# Design review: a minibinder against a Penicillium peptidylprolyl isomerase

A lone tryptophan marked the binding site on this Penicillium peptidylprolyl isomerase, among tyrosines, aliphatic side chains and several charged residues. All structures and binding effects described here were computed, not measured in a laboratory.

Target sequence: MGVQRKIITRGSGGMPAIGDKISIHYTGWLYDAKKANKGFQGKQFDSSRTPGRGPLNVQIGVGQVIKGWDEAVQEMSLGEKSMLTITPDYAYGDKAVGKIPAGSTLIFEVELLKINDKSK

Starting binder: RIDAKNMTKEEFKKLIKELRKALGEDNKAVLREKLSKFKKPTFEALAEKYPDEISAPELKIFLKYIQ

This is the structural model for those sequences.
């Protein structure tokens, strides 16, 4: 239940505090239990790295993003890339949103690029 | 106030491009200006109608700027 974080690349700076402005790149997949050897990454539903897109700028810890991001990103350090597994109650719940079906567990790769005025 | 439910796909795509630019520049004034024209259900309906033009994380952020 909740959010599980697995570090891919360690960061080297500080961690965001509640209310900090952060920039992140992310890619999101639907959880697929049949894809254990691929980190349970099912169908990709979104990525900020798509041509014409850029990093997502948000204020962390204040409900601008899903609960799983608010909690996990506060534990990430500047420059860190991590995989997040987020249960529906920490994501979009029982509502379908865009390409995400109701009740979806989500896999996100998140890279923390900037905290306030500091970049990686 | 204009009901935007009849917004075309190209008009919505242009709006999202402008919102993405404003978000990247941390330009809250432009975000509020462009989004204040909507009610939340109207903007949600547009996102449902054109799901390839806006992402779920972006929708959640933009809704915070709508009264």
């Amino acid at each position: 239940m909740g959010v599980q974080r697995k570090i891919i690349t360690r960061g080297s700076g500080g961690m965001p505090a509640i209310g900090d402005k952060i920039s992140i790149h992310y890619t999101g997949w639907l959880y697929d239990a049949k894809k254990a050897n691929k980190g349970f990454q099912g169908k990709q539903f979104d990525s900020s790295r798509t041509p014409g897109r850029g990093p997502l700028n948000v204020q962390i810890g204040v409900g601008q993003v899903i609960k799983g991001w608010d909690e996990a990103v506060q534990e990430m350090s500047l420059g860190e890339k991590s995989m997040l597994t987020i249960t529906p109650d920490y994501a979009y719940g029982d509502k379908a949103v865009g390409k995400i079906p109701a009740g979806s567990t989500l896999i996100f790769e998140v890279e923390l690029l900037k905290i306030n005025d500091k970049s990686k | 106030r204009i009901d935007a439910k009849n917004m075309t796909k190209e008009e919505f795509k242009k709006l999202i491009k402008e919102l993405r630019k404003a978000l990247g520049e941390d330009n809250k004034a432009v975000l509020r200006e462009k989004l204040s024209k909507f009610k939340k259900p109207t903007f949600e309906a547009l996102a449902e109608k054109y799901p390839d033009e806006i992402s779920a994380p972006e929708l959640k952020i933009f809704l915070k700027y709508i009264q």

At the start, P57 in the binder's fourth helix rested against that tryptophan, target W69, and against target Y26. Every substitution below was made in the binder.

## Candidate 1: K60E

When introduced into the starting binder, K60E was predicted to impair binding severely. In helix 4, K60 had lain against target Q64, V65 and I66. Glutamate, shorter and oppositely charged, may have covered this largely nonpolar patch poorly, but no reliable complex emerged to inspect.

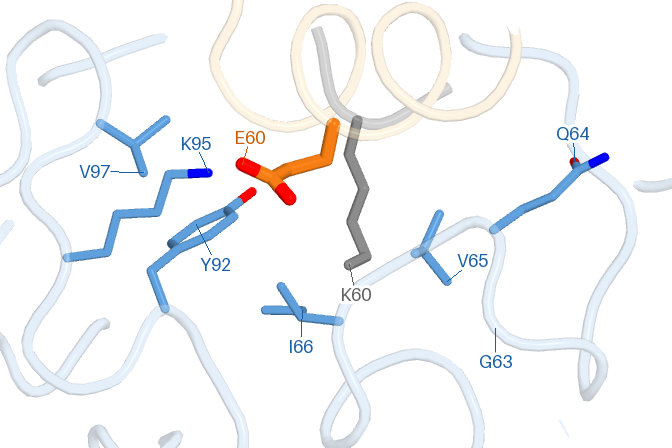
K60E near target Q64, V65 and I66, with the old side chain gray, the new one orange and target residues blue. In every panel, a dashed line is a polar contact in that particular model; some don't hold up in repeat predictions, and the text doesn't count them.

## Candidate 2: S55R/I61L

Upon S55R/I61L, the modelled complex formed far less readily. Binder loop residue S55 had hydrogen-bonded to target Y26 and D46, while I61 in helix 4 had touched target L56 and V58. The binder could no longer be placed with confidence, and neither substitution could be singled out.

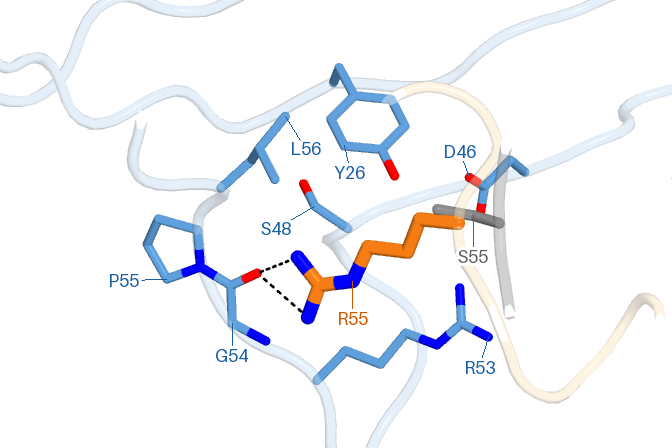
S55R beside target Y26, D46 and R53.

## Candidate 3: D26E/K60A

D26E/K60A, when placed in the running best, shifted predicted binding very unfavorably. Binder loop residue D26 had formed a salt bridge with target K21. Glutamate preserved that charge, whereas alanine removed most of the side chain at position 60. The binder's placement became too uncertain to assign new contacts.

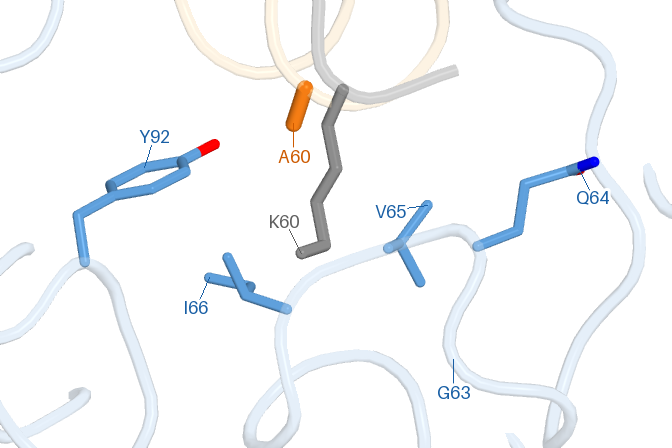
K60A beside target Q64, V65 and I66.

## Candidate 4: A56P

Introducing A56P improved predicted binding, and it was carried forward. At the start of helix 4, alanine had touched target Y92 and V97. Proline also reached target D46 and I100 and made a backbone hydrogen bond to Y92, although binder S55 lost its bond to D46. The ring probably filled the space better and may have steadied the helix's first turn.

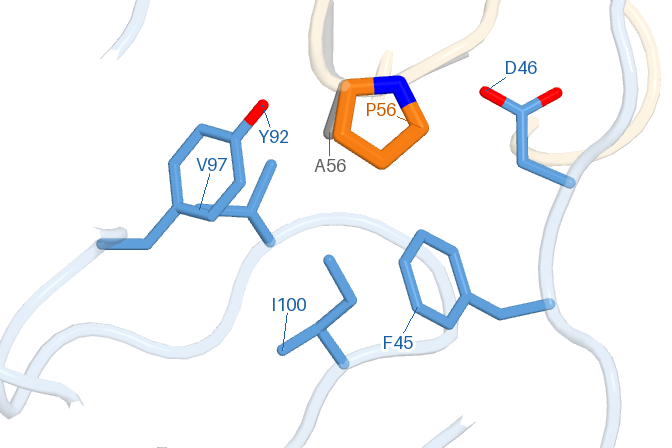
A56P among target D46, Y92, V97 and I100.

## Candidate 5: D26F

With D26F, the complex was predicted to form more readily, giving a new running best. The binder loop traded its salt bridge with target K21 for packing against K21, N57 and V58. Burying a broad ring apparently outweighed both that ion pair and the loss of binder P56's hydrogen bond to target Y92.

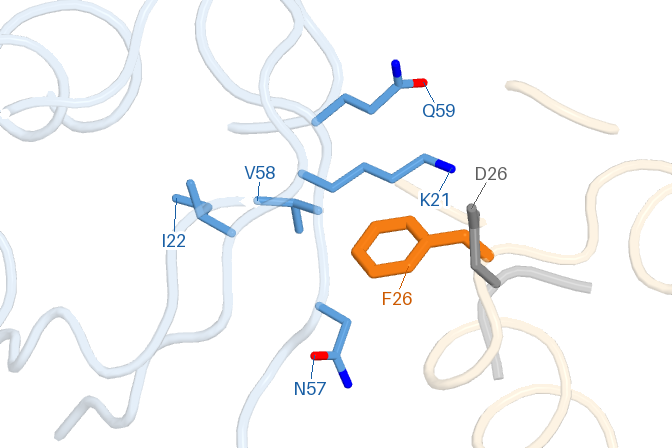
D26F beside target K21, N57 and V58.

## Candidate 6: G24K/K64S

G24K/K64S shifted computed binding favorably, and both substitutions were kept. In helix 1, G24 had only grazed target N57, whereas K24 and its neighbor L23 now made backbone hydrogen bonds with it. In helix 4, position 64 exchanged a bond to the backbone of target G63 for one to Q64. Binder S55 and P56 also regained their lost bonds. The added hydrogen bonding plausibly helped, though neither substitution was tested alone.

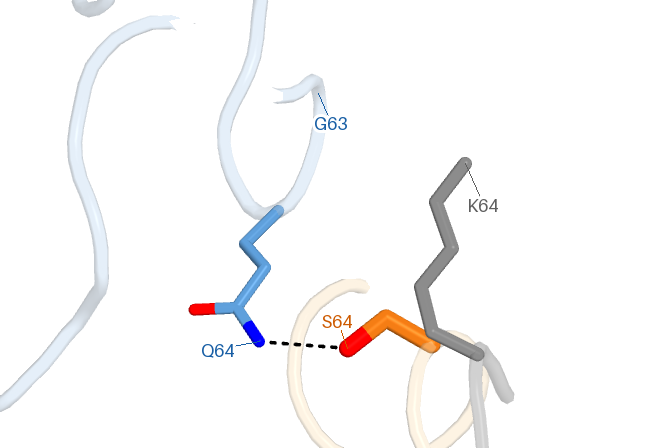
K64S beside target G63 and Q64.

## Candidate 7: D52M/E58L

In this binder, D52M/E58L greatly impaired predicted binding. Loop residue D52 had scarcely reached target K99, and methionine found no lasting partner. In helix 4, E58 gave up its salt bridge with target R53 for a leucine that merely brushed target L56. Losing that charge pair, along with hydrogen bonds from binder L23, S55 and P56, was a likely cost.

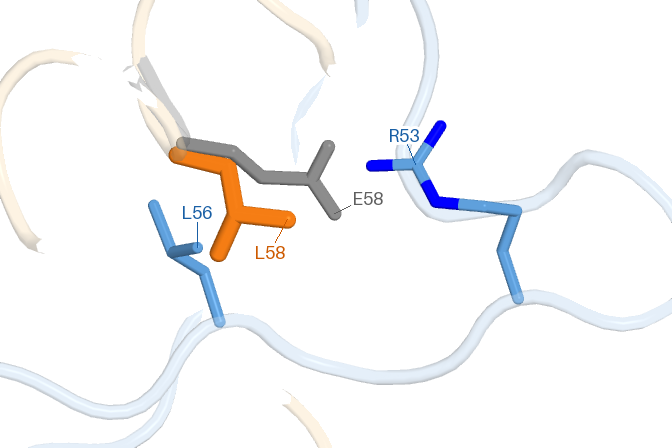
E58L near target R53 and L56.

## Candidate 8: P57D/E58Y

Upon P57D/E58Y, the modelled complex formed much less readily. Binder D57 hydrogen-bonded to target Y26 and Y92 but lost proline's contact with W69 and brought a negative charge close to target D46. Binder Y58 leaned on target L56 without replacing the salt bridge. Burying a carboxylate in an aromatic pocket was probably costly, though its share could not be separated.

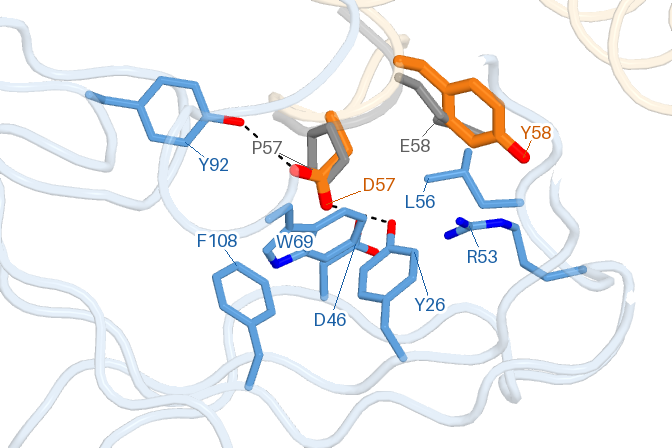
P57D/E58Y among target Y26, D46, R53, L56 and W69.

## Candidate 9: E58D/Y65H

Placed in the running best, E58D/Y65H shifted predicted binding sharply for the worse. Aspartate kept the charge but seemed too short to bridge to target R53. In helix 4, Y65 had packed against and hydrogen-bonded to target Q64, which histidine hardly reached. Binder S55 also lost its hydrogen bonds.

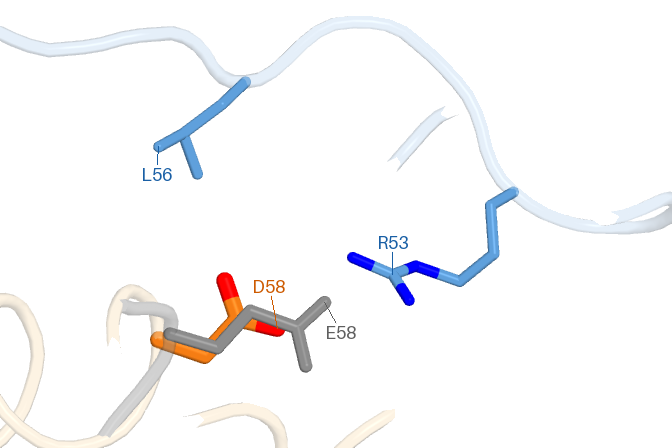
E58D near target R53 and L56.

## Candidate 10: K60A

Introduced alone, K60A was predicted to impair binding severely. Alanine lost lysine's packing against target V65 and I66 and only skimmed Q64. Binder I61 gained contacts nearby, but L23, K24 and S55 lost hydrogen bonds. Position 60 appeared to need a side chain with substantial nonpolar reach.

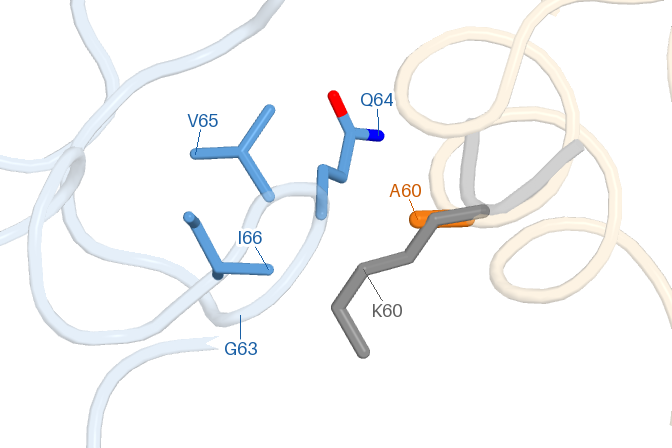
K60A alongside target G63, Q64, V65 and I66.

## Candidate 11: S55R

With S55R alone, the computed complex formed less readily. Serine's hydrogen bonds to target Y26 and D46 gave way to packing against D46 and R53. Arginine was probably too large for serine's niche, and it put a positive charge beside that of target R53.

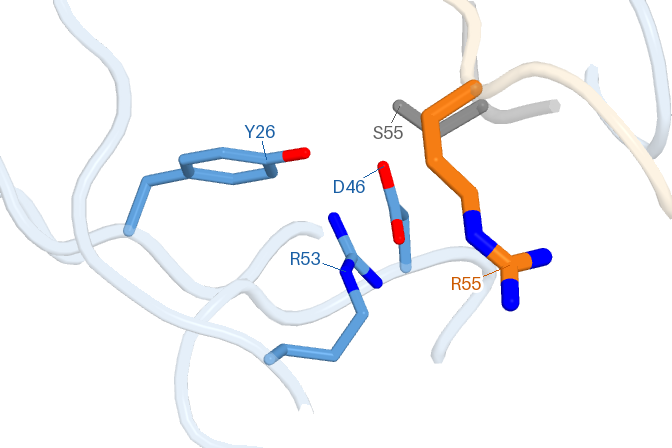
S55R among target Y26, D46 and R53.

## Candidate 12: S55K/E58Q

S55K/E58Q moved predicted binding in a strongly unfavorable direction. Binder K55 lay against target D46 without serine's hydrogen bonds, and neutral Q58 made only glancing contact with target R53 and L56. Both polar anchors were gone, which apparently mattered more than relieving the like-charge approach of binder R20 to target R53.

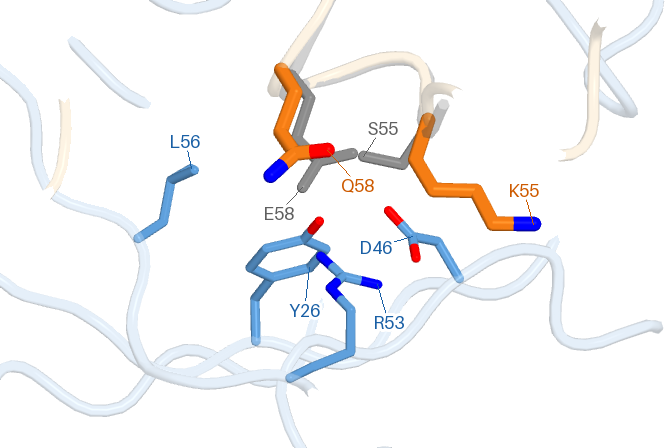
S55K/E58Q near target Y26, D46, R53 and L56.

## Candidate 13: E58T/I61M

When introduced together, E58T/I61M greatly weakened modelled binding. Threonine lost the salt bridge to target R53. Binder M61 kept contact with target V58, lost L56 and gained a backbone hydrogen bond with Q64. The missing salt bridge was again a suspect, although position 58 had not changed alone.

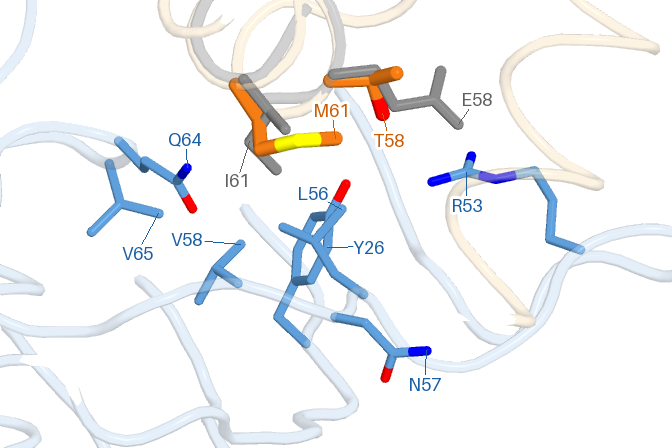
E58T/I61M near target R53, L56, V58 and Q64.

## Candidate 14: L23R/K60E

Upon L23R/K60E, the complex was predicted to form far less readily. Binder L23 had made a backbone hydrogen bond to target N57, and K60 had covered target Q64, V65 and I66. No dependable bound arrangement remained. K60E alone had done the same to the starting binder, so the effect of L23R was unresolved.

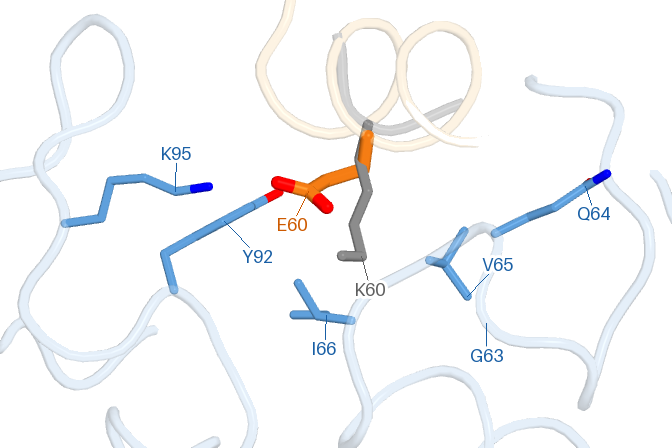
K60E near target Q64, V65, I66 and Y92.

## Candidate 15: F26D

The reversion F26D, placed in the running best, shifted computed binding unfavorably. Phenylalanine had covered target K21, N57 and V58, whereas aspartate scarcely met K21. Binder K28 also lost a hydrogen bond to target Q59. This supported the inference that packing served this loop better than negative charge.

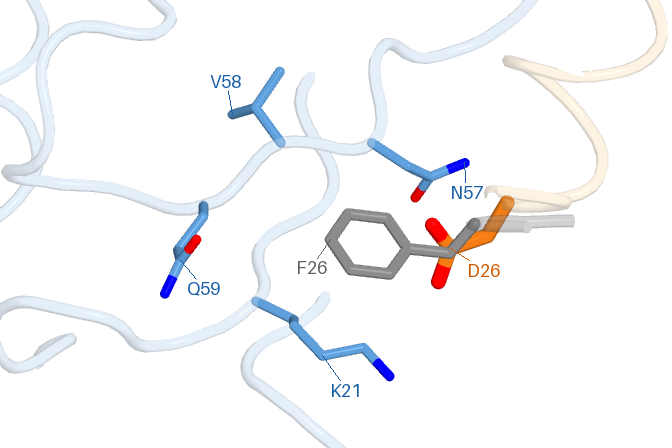
F26D beside target K21, N57, V58 and Q59.

## Candidate 16: P57M

Introducing P57M improved predicted binding and gave a new running best. Methionine kept proline's contacts with target Y26 and W69 and extended to L56, V65, I66 and F108, while its backbone hydrogen-bonded to target D46 and Y92. The flexible side chain probably filled the pocket more completely, and removing proline freed a backbone amide. Those gains came despite binder S55 losing its bond to target Y26 and binder K60 losing some packing.

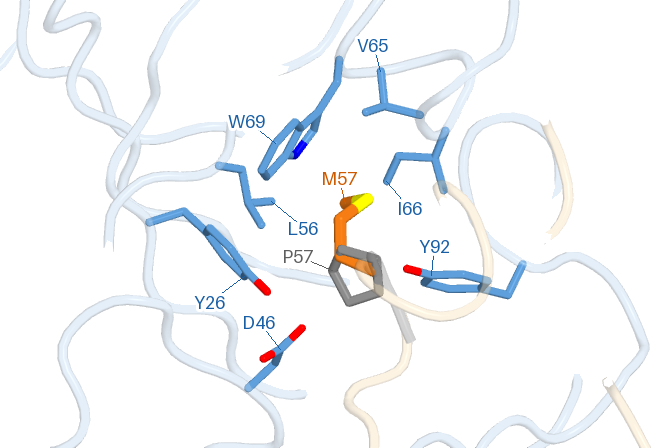
P57M among target Y26, L56, V65, I66 and W69.

## Candidate 17: E48N/M57L

With E48N/M57L, the modelled complex formed less readily. In helix 3, E48 had only brushed target K95, and asparagine held no contact. Leucine touched the same pocket residues as methionine but lacked the backbone bond to target D46. Its branched shape may have fitted less well, though a cost from E48N could not be excluded.

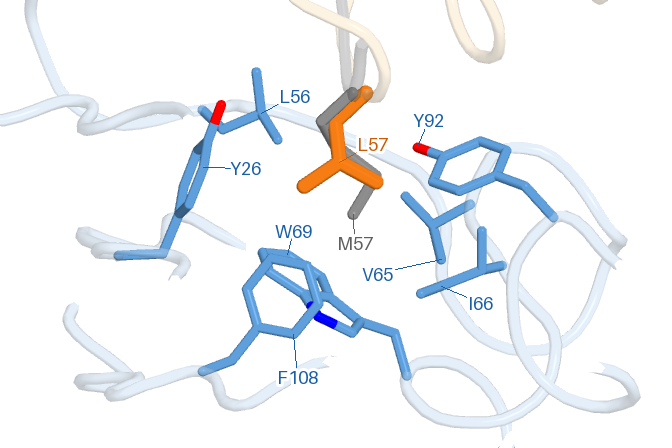
M57L among target Y26, I66, W69 and F108.

## Candidate 18: I61T/Y65F

I61T/Y65F shifted predicted binding favorably, and the pair was carried forward. Threonine gave up packing against target L56 and V65, kept V58 and the backbone bond with Q64, and added a side-chain hydrogen bond to the Q64 backbone. Binder F65 still rested on target Q64 without tyrosine's hydrogen bond. The threonine hydroxyl may have helped, but the gain could be assigned only to the pair.

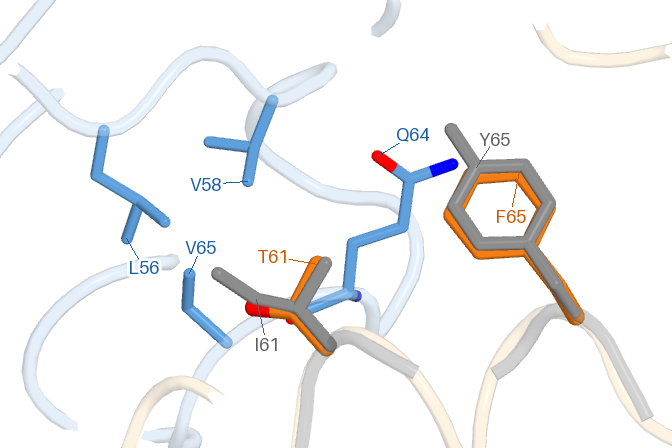
I61T/Y65F beside target L56, V58, Q64 and V65.

## Candidate 19: K60F

When introduced into this binder, K60F had essentially no effect on predicted binding, so lysine stayed. Phenylalanine kept contact with target V65 and I66 and added Q64 and Y92, while binder T61 lost its packing on target V58 and its backbone-to-backbone bond with Q64. The even trade suggested that nonpolar reach mattered more at position 60 than positive charge.

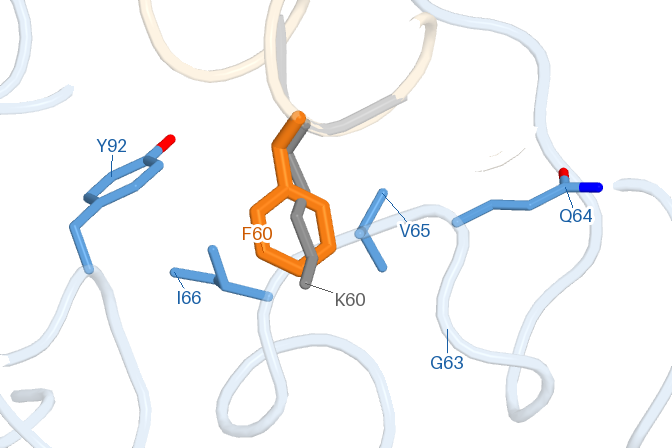
K60F beside target Q64, V65, I66 and Y92.

## The final design: G24K/D26F/A56P/P57M/I61T/K64S/Y65F

Candidate 18 was the best overall, with a confidently modelled interface and far better predicted binding than the start.

Final binder: RIDAKNMTKEEFKKLIKELRKALKEFNKAVLREKLSKFKKPTFEALAEKYPDEISPMELKTFLSFIQ

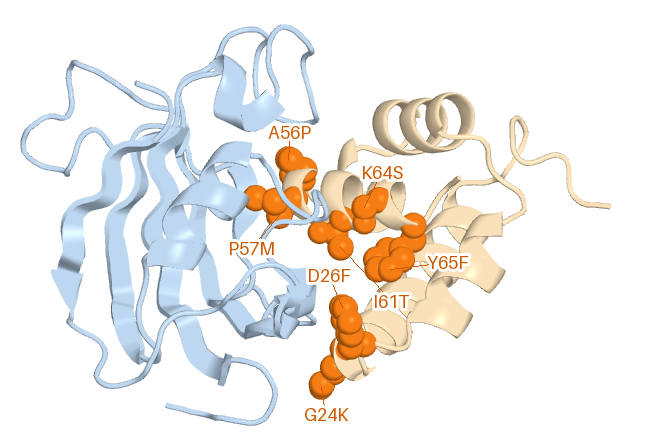
The final complex, with the target pale blue, the binder pale orange and side chains that differ from the start as orange spheres.

## What the predictions favored

Binder helix 4 and the residue before it carried most of the interface. The predictions favored proline at position 56 against target Y92, V97 and I100, and methionine at 57 in the pocket lined by target Y26, W69 and F108. Beside these, they favored a small hydrogen-bonding serine at 55 near target D46, and a long or aromatic side chain at 60 over target V65 and I66. Glutamate at 58, paired with target R53, also appeared important: every candidate replacing it fared far worse, though each carried a second substitution.

Farther out, the predictions favored phenylalanine at binder position 26 over target K21, N57 and V58. Binder K24 with S64, and T61 with F65, were supported only as pairs, and both pairs added hydrogen bonds around target N57 or Q64.

The predictions argued against alanine or glutamate at binder position 60 and arginine at 55. Less directly, they discouraged lysine at 55, a carboxylate in the tryptophan pocket, and any residue at 58 unable to form the salt bridge with target R53.